Target: an immunity protein from Gammaproteobacteria.

Target sequence: MIDFQTMFEKESVSDIVSFFAGSAKGIGYPQLDNFFVRYRFDVIGDGELLEVFDDLLKSGVVEWGEKMLVKKGPNWKEPQFVIEKKYGS

Starting nanobody, numbered sequentially along the chain: QVQLVESGGGVVQPGRSLRLSCAASGSFFSILFSGWYRQAPGKQRELVASIYSDGSYTNYADSVKGRFTISRDNSKNTMYLQMNSLKPEDTAVYYCYAFIPYLDSSSPSGGSLYWGQGTQVTVSS

All structures and binding effects described here were predicted by computation, and none was measured.

## Design 1: Y97Q/G110E

In the starting nanobody, the initial template, CDR3 residue Tyr97 lay against target Leu50, and Gly110 grazed target Trp64. Y97Q/G110E underperformed severely in silico. No reliable binding pose emerged, possibly because Leu50 had lost part of its aromatic cover.

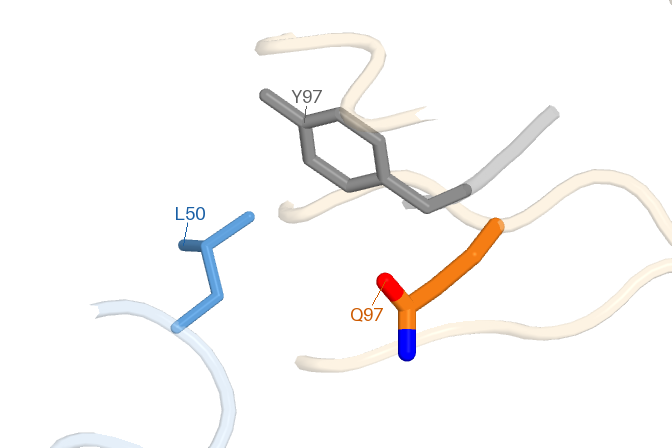
Y97Q beside target Leu50, with the old side chain in gray, the new one in orange and the target in blue. Each close-up shows one of several predicted models, with close polar atoms joined by dashes; a bond that most other predictions lack is treated as absent in the text.

## Design 2: S30R/F33L/L113I

In CDR1, Ser30 had no lasting contact, while Phe33 rested on target Tyr29 and Trp64. Leu113 in CDR3 touched target Leu50, Glu51 and Asp54, and its backbone hydrogen-bonded to Asp54. The mutations were predicted to destabilize the complex greatly. Without a credible pose, the cause could not be traced.

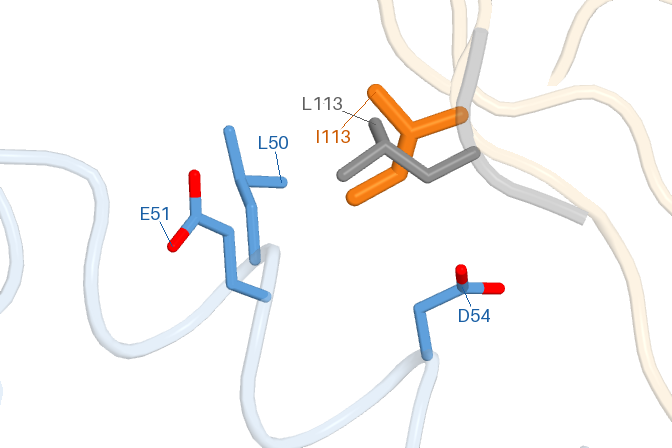
L113I with target Leu50, Glu51 and Asp54.

## Design 3: L32I/L113I

Isoleucine replaced both Leu32, which contacted target Trp64 from CDR1, and Leu113, beside target Leu50, Glu51 and Asp54. In silico, the design fell far below the template and could not be placed reliably. Since hydrophobicity was preserved, branching nearer the backbone may have fitted poorly at one or both sites.

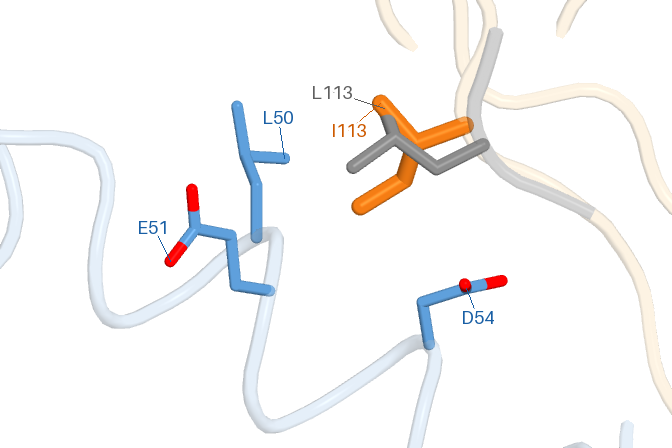
L113I next to target Leu50, Glu51 and Asp54.

## Design 4: G110A/S112T

These CDR3 positions made only glancing contacts, Gly110 with target Trp64 and Ser112 with target Asp54 and Lys58. The design underperformed in silico. Ala110 had no persistent partner, whereas Thr112 hydrogen-bonded to Asp54 and Lys58, so the contacts did not readily explain the decline.

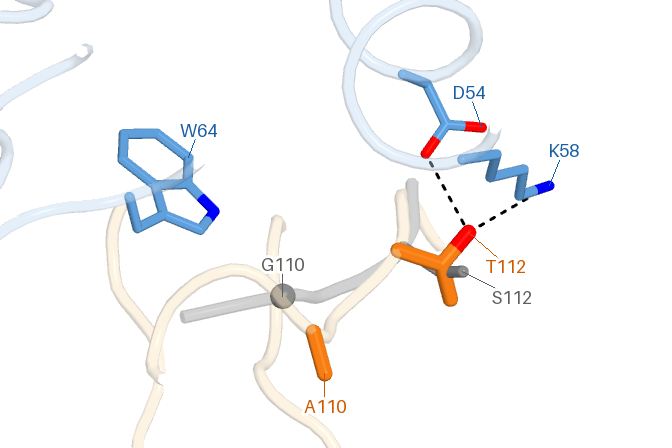
G110A/S112T with target Asp54, Lys58 and Trp64.

## Design 5: F99I/G111S/L113Y

In CDR3, Phe99 covered target Leu50, Phe53, Asp54 and Leu57. On the same target helix, Gly111 brushed Leu57 and Leu113 met Leu50, Glu51 and Asp54. The combination was predicted to destabilize the complex. The pose shifted, bringing Ile99 to target Tyr29, Trp64 and Met68, Tyr113 to Tyr29 and Leu50, and Ser111 into a hydrogen bond with Asp54. Binder Leu32 and Phe33 left Trp64, suggesting that the reshaped loop no longer fitted the original site.

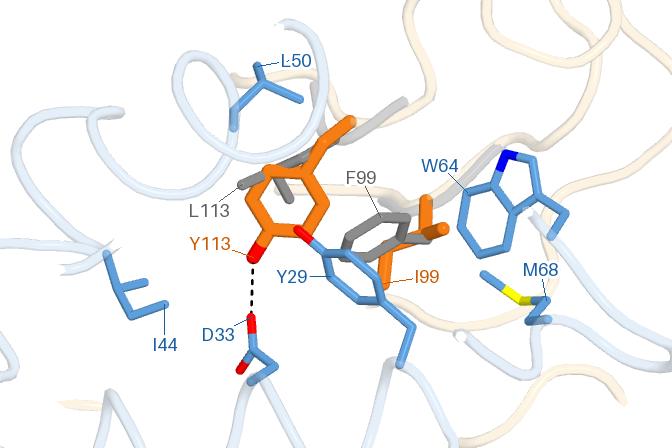
F99I/L113Y near target Tyr29, Leu50, Trp64 and Met68, with the old binder overlaid on the new pose.

## Design 6: F33L/Y97E

Two binder rings were removed: Phe33, against target Tyr29 and Trp64, and Tyr97, against target Leu50. Strong destabilization was predicted, with no dependable pose. A carboxylate beside hydrophobic Leu50 was probably unfavorable, although the smaller residue at position 33 could also have contributed.

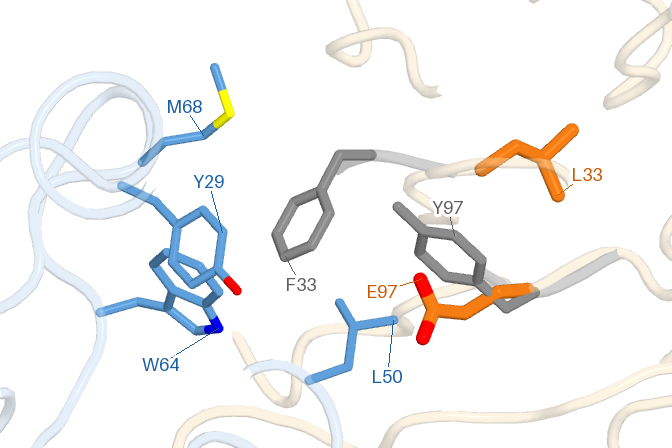
F33L/Y97E overlaid on the template pose, with target Tyr29, Leu50, Trp64 and Met68.

## Design 7: P101R/S109D

Pro101 in CDR3 lacked a stable contact, and Ser109 skimmed target Leu57, Glu63 and Trp64. The design outperformed the template in silico and replaced it. Arg101 hydrogen-bonded to the backbone of target Gly65 and Lys67, and Asp109 formed a salt bridge with target Lys58. The backbone of binder Ser112 also bonded to target Asp54, while binder Tyr57 released target Asn34. The new polar links plausibly outweighed that loss, but neither mutation was tested alone.

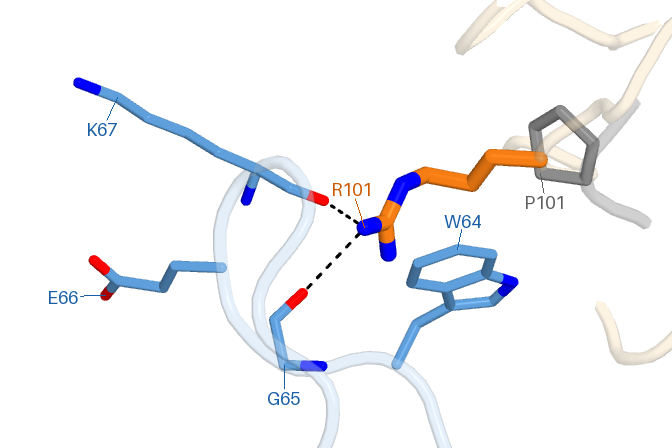
P101R with target Trp64, Gly65, Glu66 and Lys67.

## Design 8: S56R/Y57F/R101F

In CDR2, Ser56 had no regular partner and Tyr57 lightly touched target Asp33 and Asn34. Arg101 held the target backbone at Gly65 and Lys67. This design underperformed in silico. None of the new residues kept a contact, and binder Trp115 lost a hydrogen bond to target Glu51. The phenyl ring's inability to donate arginine's hydrogen bonds was a likely factor.

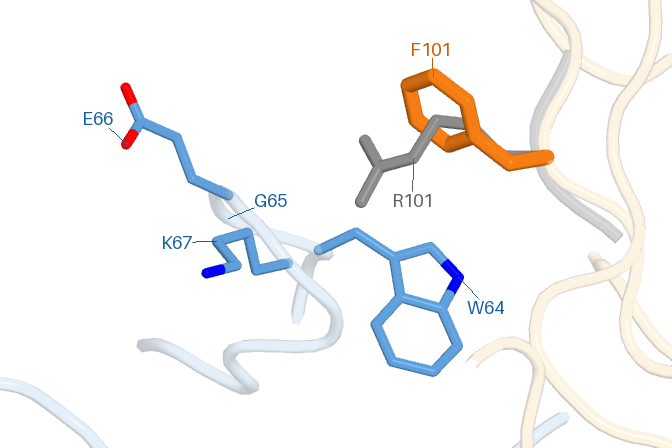
R101F with target Trp64, Gly65, Glu66 and Lys67.

## Design 9: R101Q/G110W/L113K

Before mutation, Arg101 bonded to target Gly65 and Lys67, Gly110 grazed target Leu57 and Lys58, and Leu113 lay on target Leu50, Glu51 and Asp54. The complex was predicted to be much less stable. Lys113 formed salt bridges with Glu51 and Asp54, but Gln101 disengaged and Trp110 only brushed target Trp64. Charge pairing apparently could not offset the lost bonds, which included that from framework Arg45 to target Asp46.

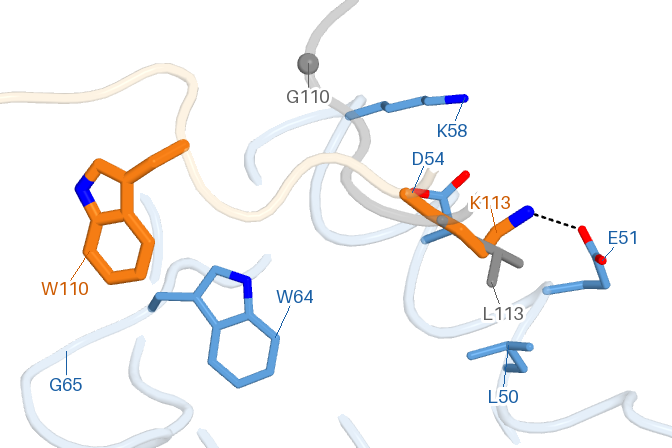
G110W/L113K with target Leu50, Glu51, Asp54, Lys58, Trp64 and Gly65.

## Design 10: F99D/R101H

Phe99 sat among target Leu50, Phe53, Asp54 and Trp64, while Arg101 reached target Gly65 and Lys67. Their replacements underperformed by a wide margin in silico and gave no trustworthy pose. Aspartate was probably ill suited to a hydrophobic patch bordered by acidic Asp54, and histidine may have been too short to replace arginine.

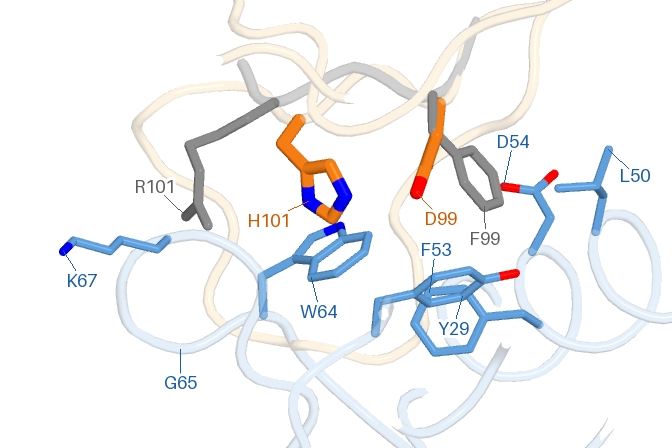
F99D/R101H overlaid on the template pose, near target Leu50, Phe53, Asp54, Trp64, Gly65 and Lys67.

## Design 11: L32M/F99M/G110S

Leu32 contacted target Trp64, Phe99 contacted target Leu50, Phe53, Asp54 and Trp64, and Gly110 skimmed target Leu57 and Lys58. The mutations were predicted to stabilize the complex and were carried forward. Met32 spanned target Trp64 and Met68, Met99 kept Leu50 and Phe53, and Ser110 grazed Lys58. Binder Phe33 additionally reached Leu50. Flexible methionines may have conformed better to this nonpolar surface, although individual contributions were unresolved.

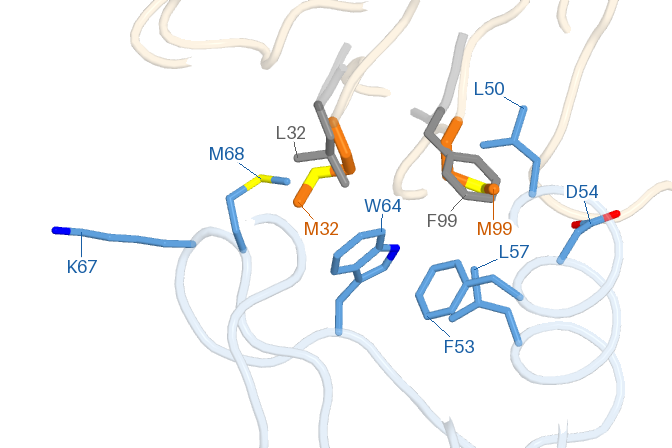
L32M/F99M near target Leu50, Phe53, Asp54, Trp64 and Met68.

## Design 12: Y52V/G111N

Tyr52 in CDR2 rested on target Tyr29, Pro30 and Met68, and Gly111 lay at the edge of target Asp54 and Lys58. Predicted stability was essentially unchanged, and the template was retained. Val52 kept only Met68, while Asn111 hydrogen-bonded to Lys58. That bond and new packing by binder Phe33, Leu47 and Tyr57 may have compensated for the missing ring.

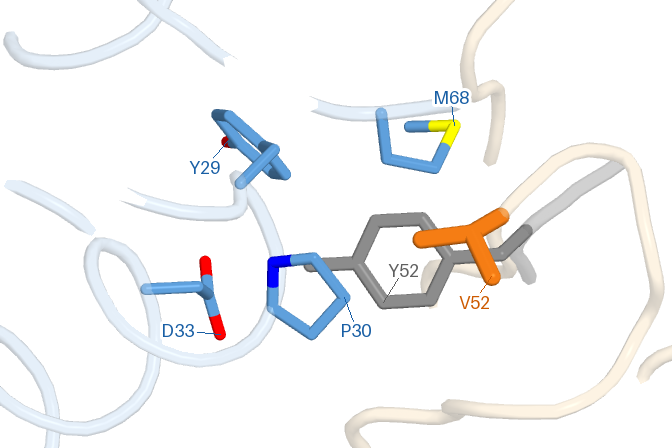
Y52V with target Tyr29, Pro30, Asp33 and Met68.

## Design 13: R101Y/G111I

Arg101 lay against target Trp64 while bonding to Gly65 and Lys67, and Gly111 made marginal contact with target Asp54 and Lys58. The design underperformed heavily in silico. Tyr101 found no lasting partner, Ile111 merely brushed Lys58, and binder Ser112 and Trp115 lost hydrogen bonds. Removing the arginine anchor, restricting the glycine position, or both may have loosened CDR3.

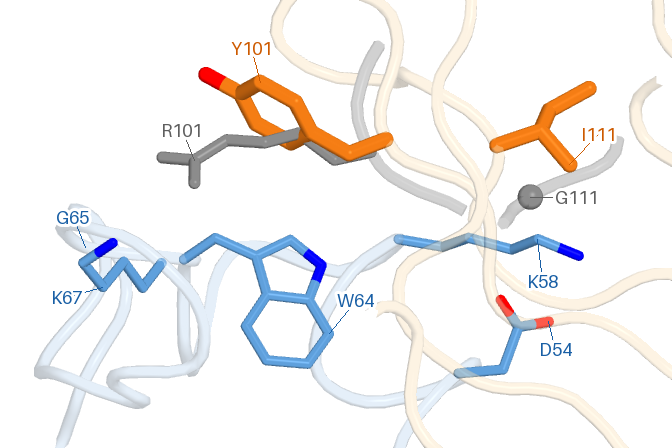
R101Y/G111I with target Asp54, Lys58, Trp64, Gly65 and Lys67.

## Design 14: R101H/L113M

Arg101 engaged target Trp64, Gly65 and Lys67, and Leu113 engaged target Leu50, Glu51 and Asp54. Mutating both was predicted to destabilize the complex sharply. Met113 preserved the Leu50 and Asp54 contacts, but His101 detached, and binder Ser112 and Trp115 again lost hydrogen bonds. Loss of the arginine therefore seemed the likelier cause.

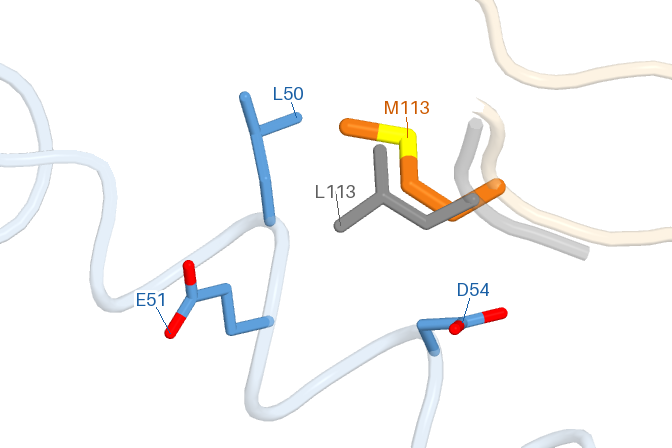
L113M with target Leu50, Glu51 and Asp54.

## Design 15: I100V/D109G

Ile100 in CDR3 only grazed target Trp64, and Asp109 by now had little contact with target Lys58. The design outperformed in silico and became the template. The backbones of Val100 and Gly109 both hydrogen-bonded to Trp64, the latter to its backbone. Binder Ser112 exchanged its backbone bond for side-chain bonds to target Asp54 and Lys58. The smaller residues may have let the loop settle closer to the target.

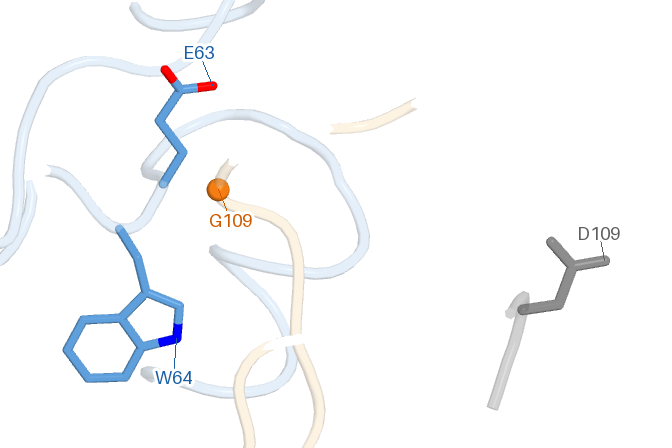
D109G with target Glu63 and Trp64, the old binder overlaid on the new pose.

## Design 16: M99I/G109S

Met99 nestled against target Leu50, Phe53 and Trp64, and Gly109 paired with the Trp64 backbone. Destabilization was predicted for this pair of mutations. Ile99 retained only Phe53, Ser109 skimmed target Leu57 and Lys58, and the bonds from positions 100 and 109 to Trp64 disappeared. Poorer packing and a displaced loop were both plausible causes.

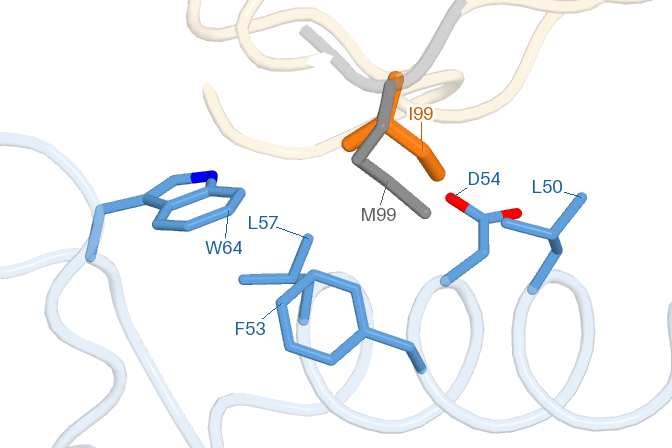
M99I with target Leu50, Phe53, Asp54, Leu57 and Trp64.

## Design 17: S53M/L113R

Ser53 in CDR2 brushed target Met68, and Leu113 covered target Leu50, Glu51 and Asp54. In silico, the design underperformed the template. Met53 made no persistent contact. Arg113 gained a salt bridge with Asp54, but neither it nor binder Met99 packed against Leu50, suggesting that nonpolar cover there mattered more than an added charge pair.

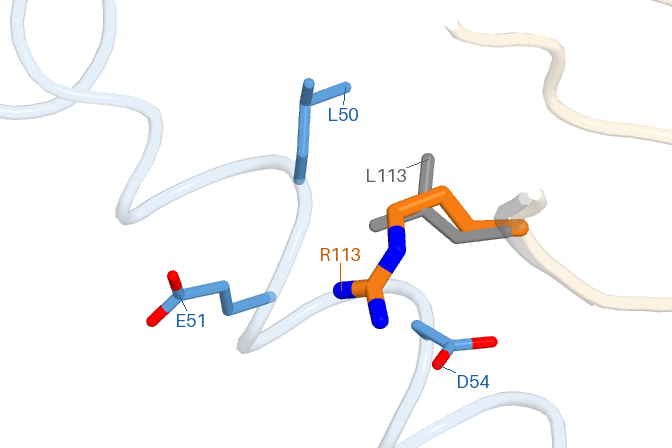
L113R with target Leu50, Glu51 and Asp54.

## Design 18: N59E/G109W

Asn59 in CDR2 lightly touched target Val37, while Gly109 bonded to the backbone of target Trp64. The design performed on a par with the template in silico and was not adopted. Glu59 grazed target Phe41, and Trp109 lay on target Leu57 and Lys58. Binder Ser110 took over bonding to the Trp64 backbone and met target Glu63, so the loop seemingly found an equivalent arrangement.

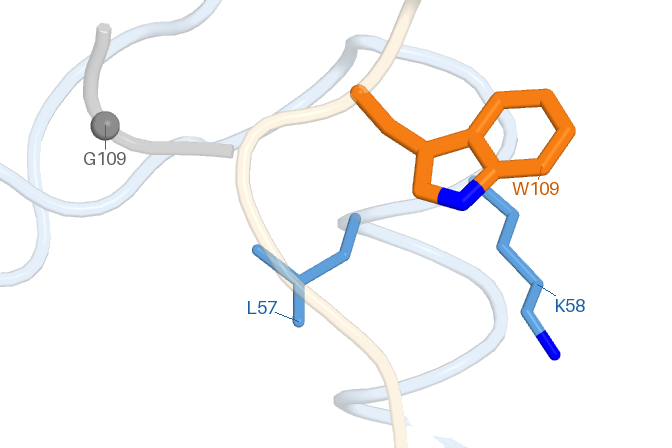
G109W with target Leu57 and Lys58, the old binder overlaid on the new pose.

## Design 19: M99I/G111V

Met99 contacted target Leu50, Phe53 and Trp64, and Gly111 skimmed target Leu57, Lys58 and Trp64. The mutations were predicted to destabilize the complex severely, leaving no reliable pose. Isoleucine at position 99 had accompanied earlier declines, and valine may have compounded the problem by restricting the loop backbone.

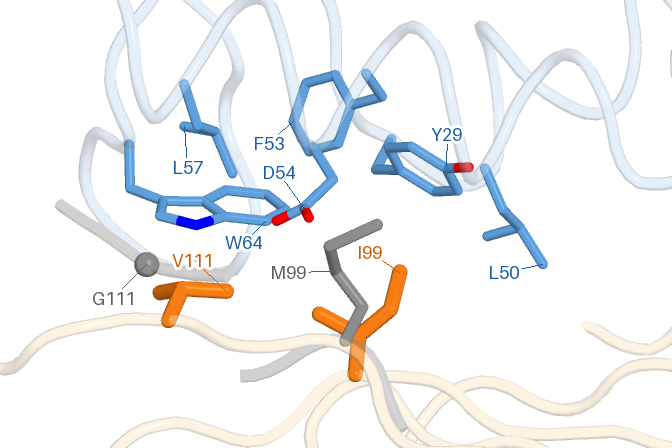
M99I/G111V with target Tyr29, Leu50, Phe53, Asp54, Leu57 and Trp64.

## Final design and target preferences

Design 15 was the best overall. It carried L32M/F99M/I100V/P101R/S109G/G110S, far outperformed the starting nanobody in silico and had a confidently modelled interface.

Final sequence: QVQLVESGGGVVQPGRSLRLSCAASGSFFSIMFSGWYRQAPGKQRELVASIYSDGSYTNYADSVKGRFTISRDNSKNTMYLQMNSLKPEDTAVYYCYAMVRYLDSSSPGSGSLYWGQGTQVTVSS

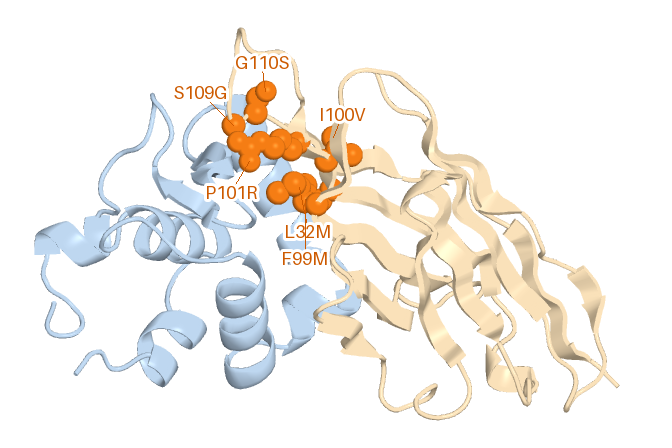
The final complex, with the target in pale blue, the binder in pale orange and side chains that differ from the start as orange spheres.

The predictions favored nonpolar cover over target Tyr29, Leu50, Phe53, Trp64 and Met68, supplied by flexible Met32 and Met99, aromatic Phe33, Tyr97 and Trp115, and Leu113. They also favored arginine at binder position 101, which could reach the target backbone around Gly65. Every design that replaced it underperformed, although each carried other mutations. The preferred CDR3 arrangement hydrogen-bonded to target Trp64 through its backbone and to target Asp54 and Lys58 through Ser112. Framework Tyr37, Arg45 and Leu47 held the backbone of target Ile44 to Asp46 but were never varied.

Binder positions 52, 59 and 109 appeared more tolerant, and position 111 accepted asparagine in one combination. With the caveat that no mutation was tested singly, the predictions argued against glutamine or glutamate at 97, aspartate at 99, leucine at 33, and β-branched residues at 32, 99, 111 and 113. They also disfavored trading Leu113 for a basic residue, even when a salt bridge resulted.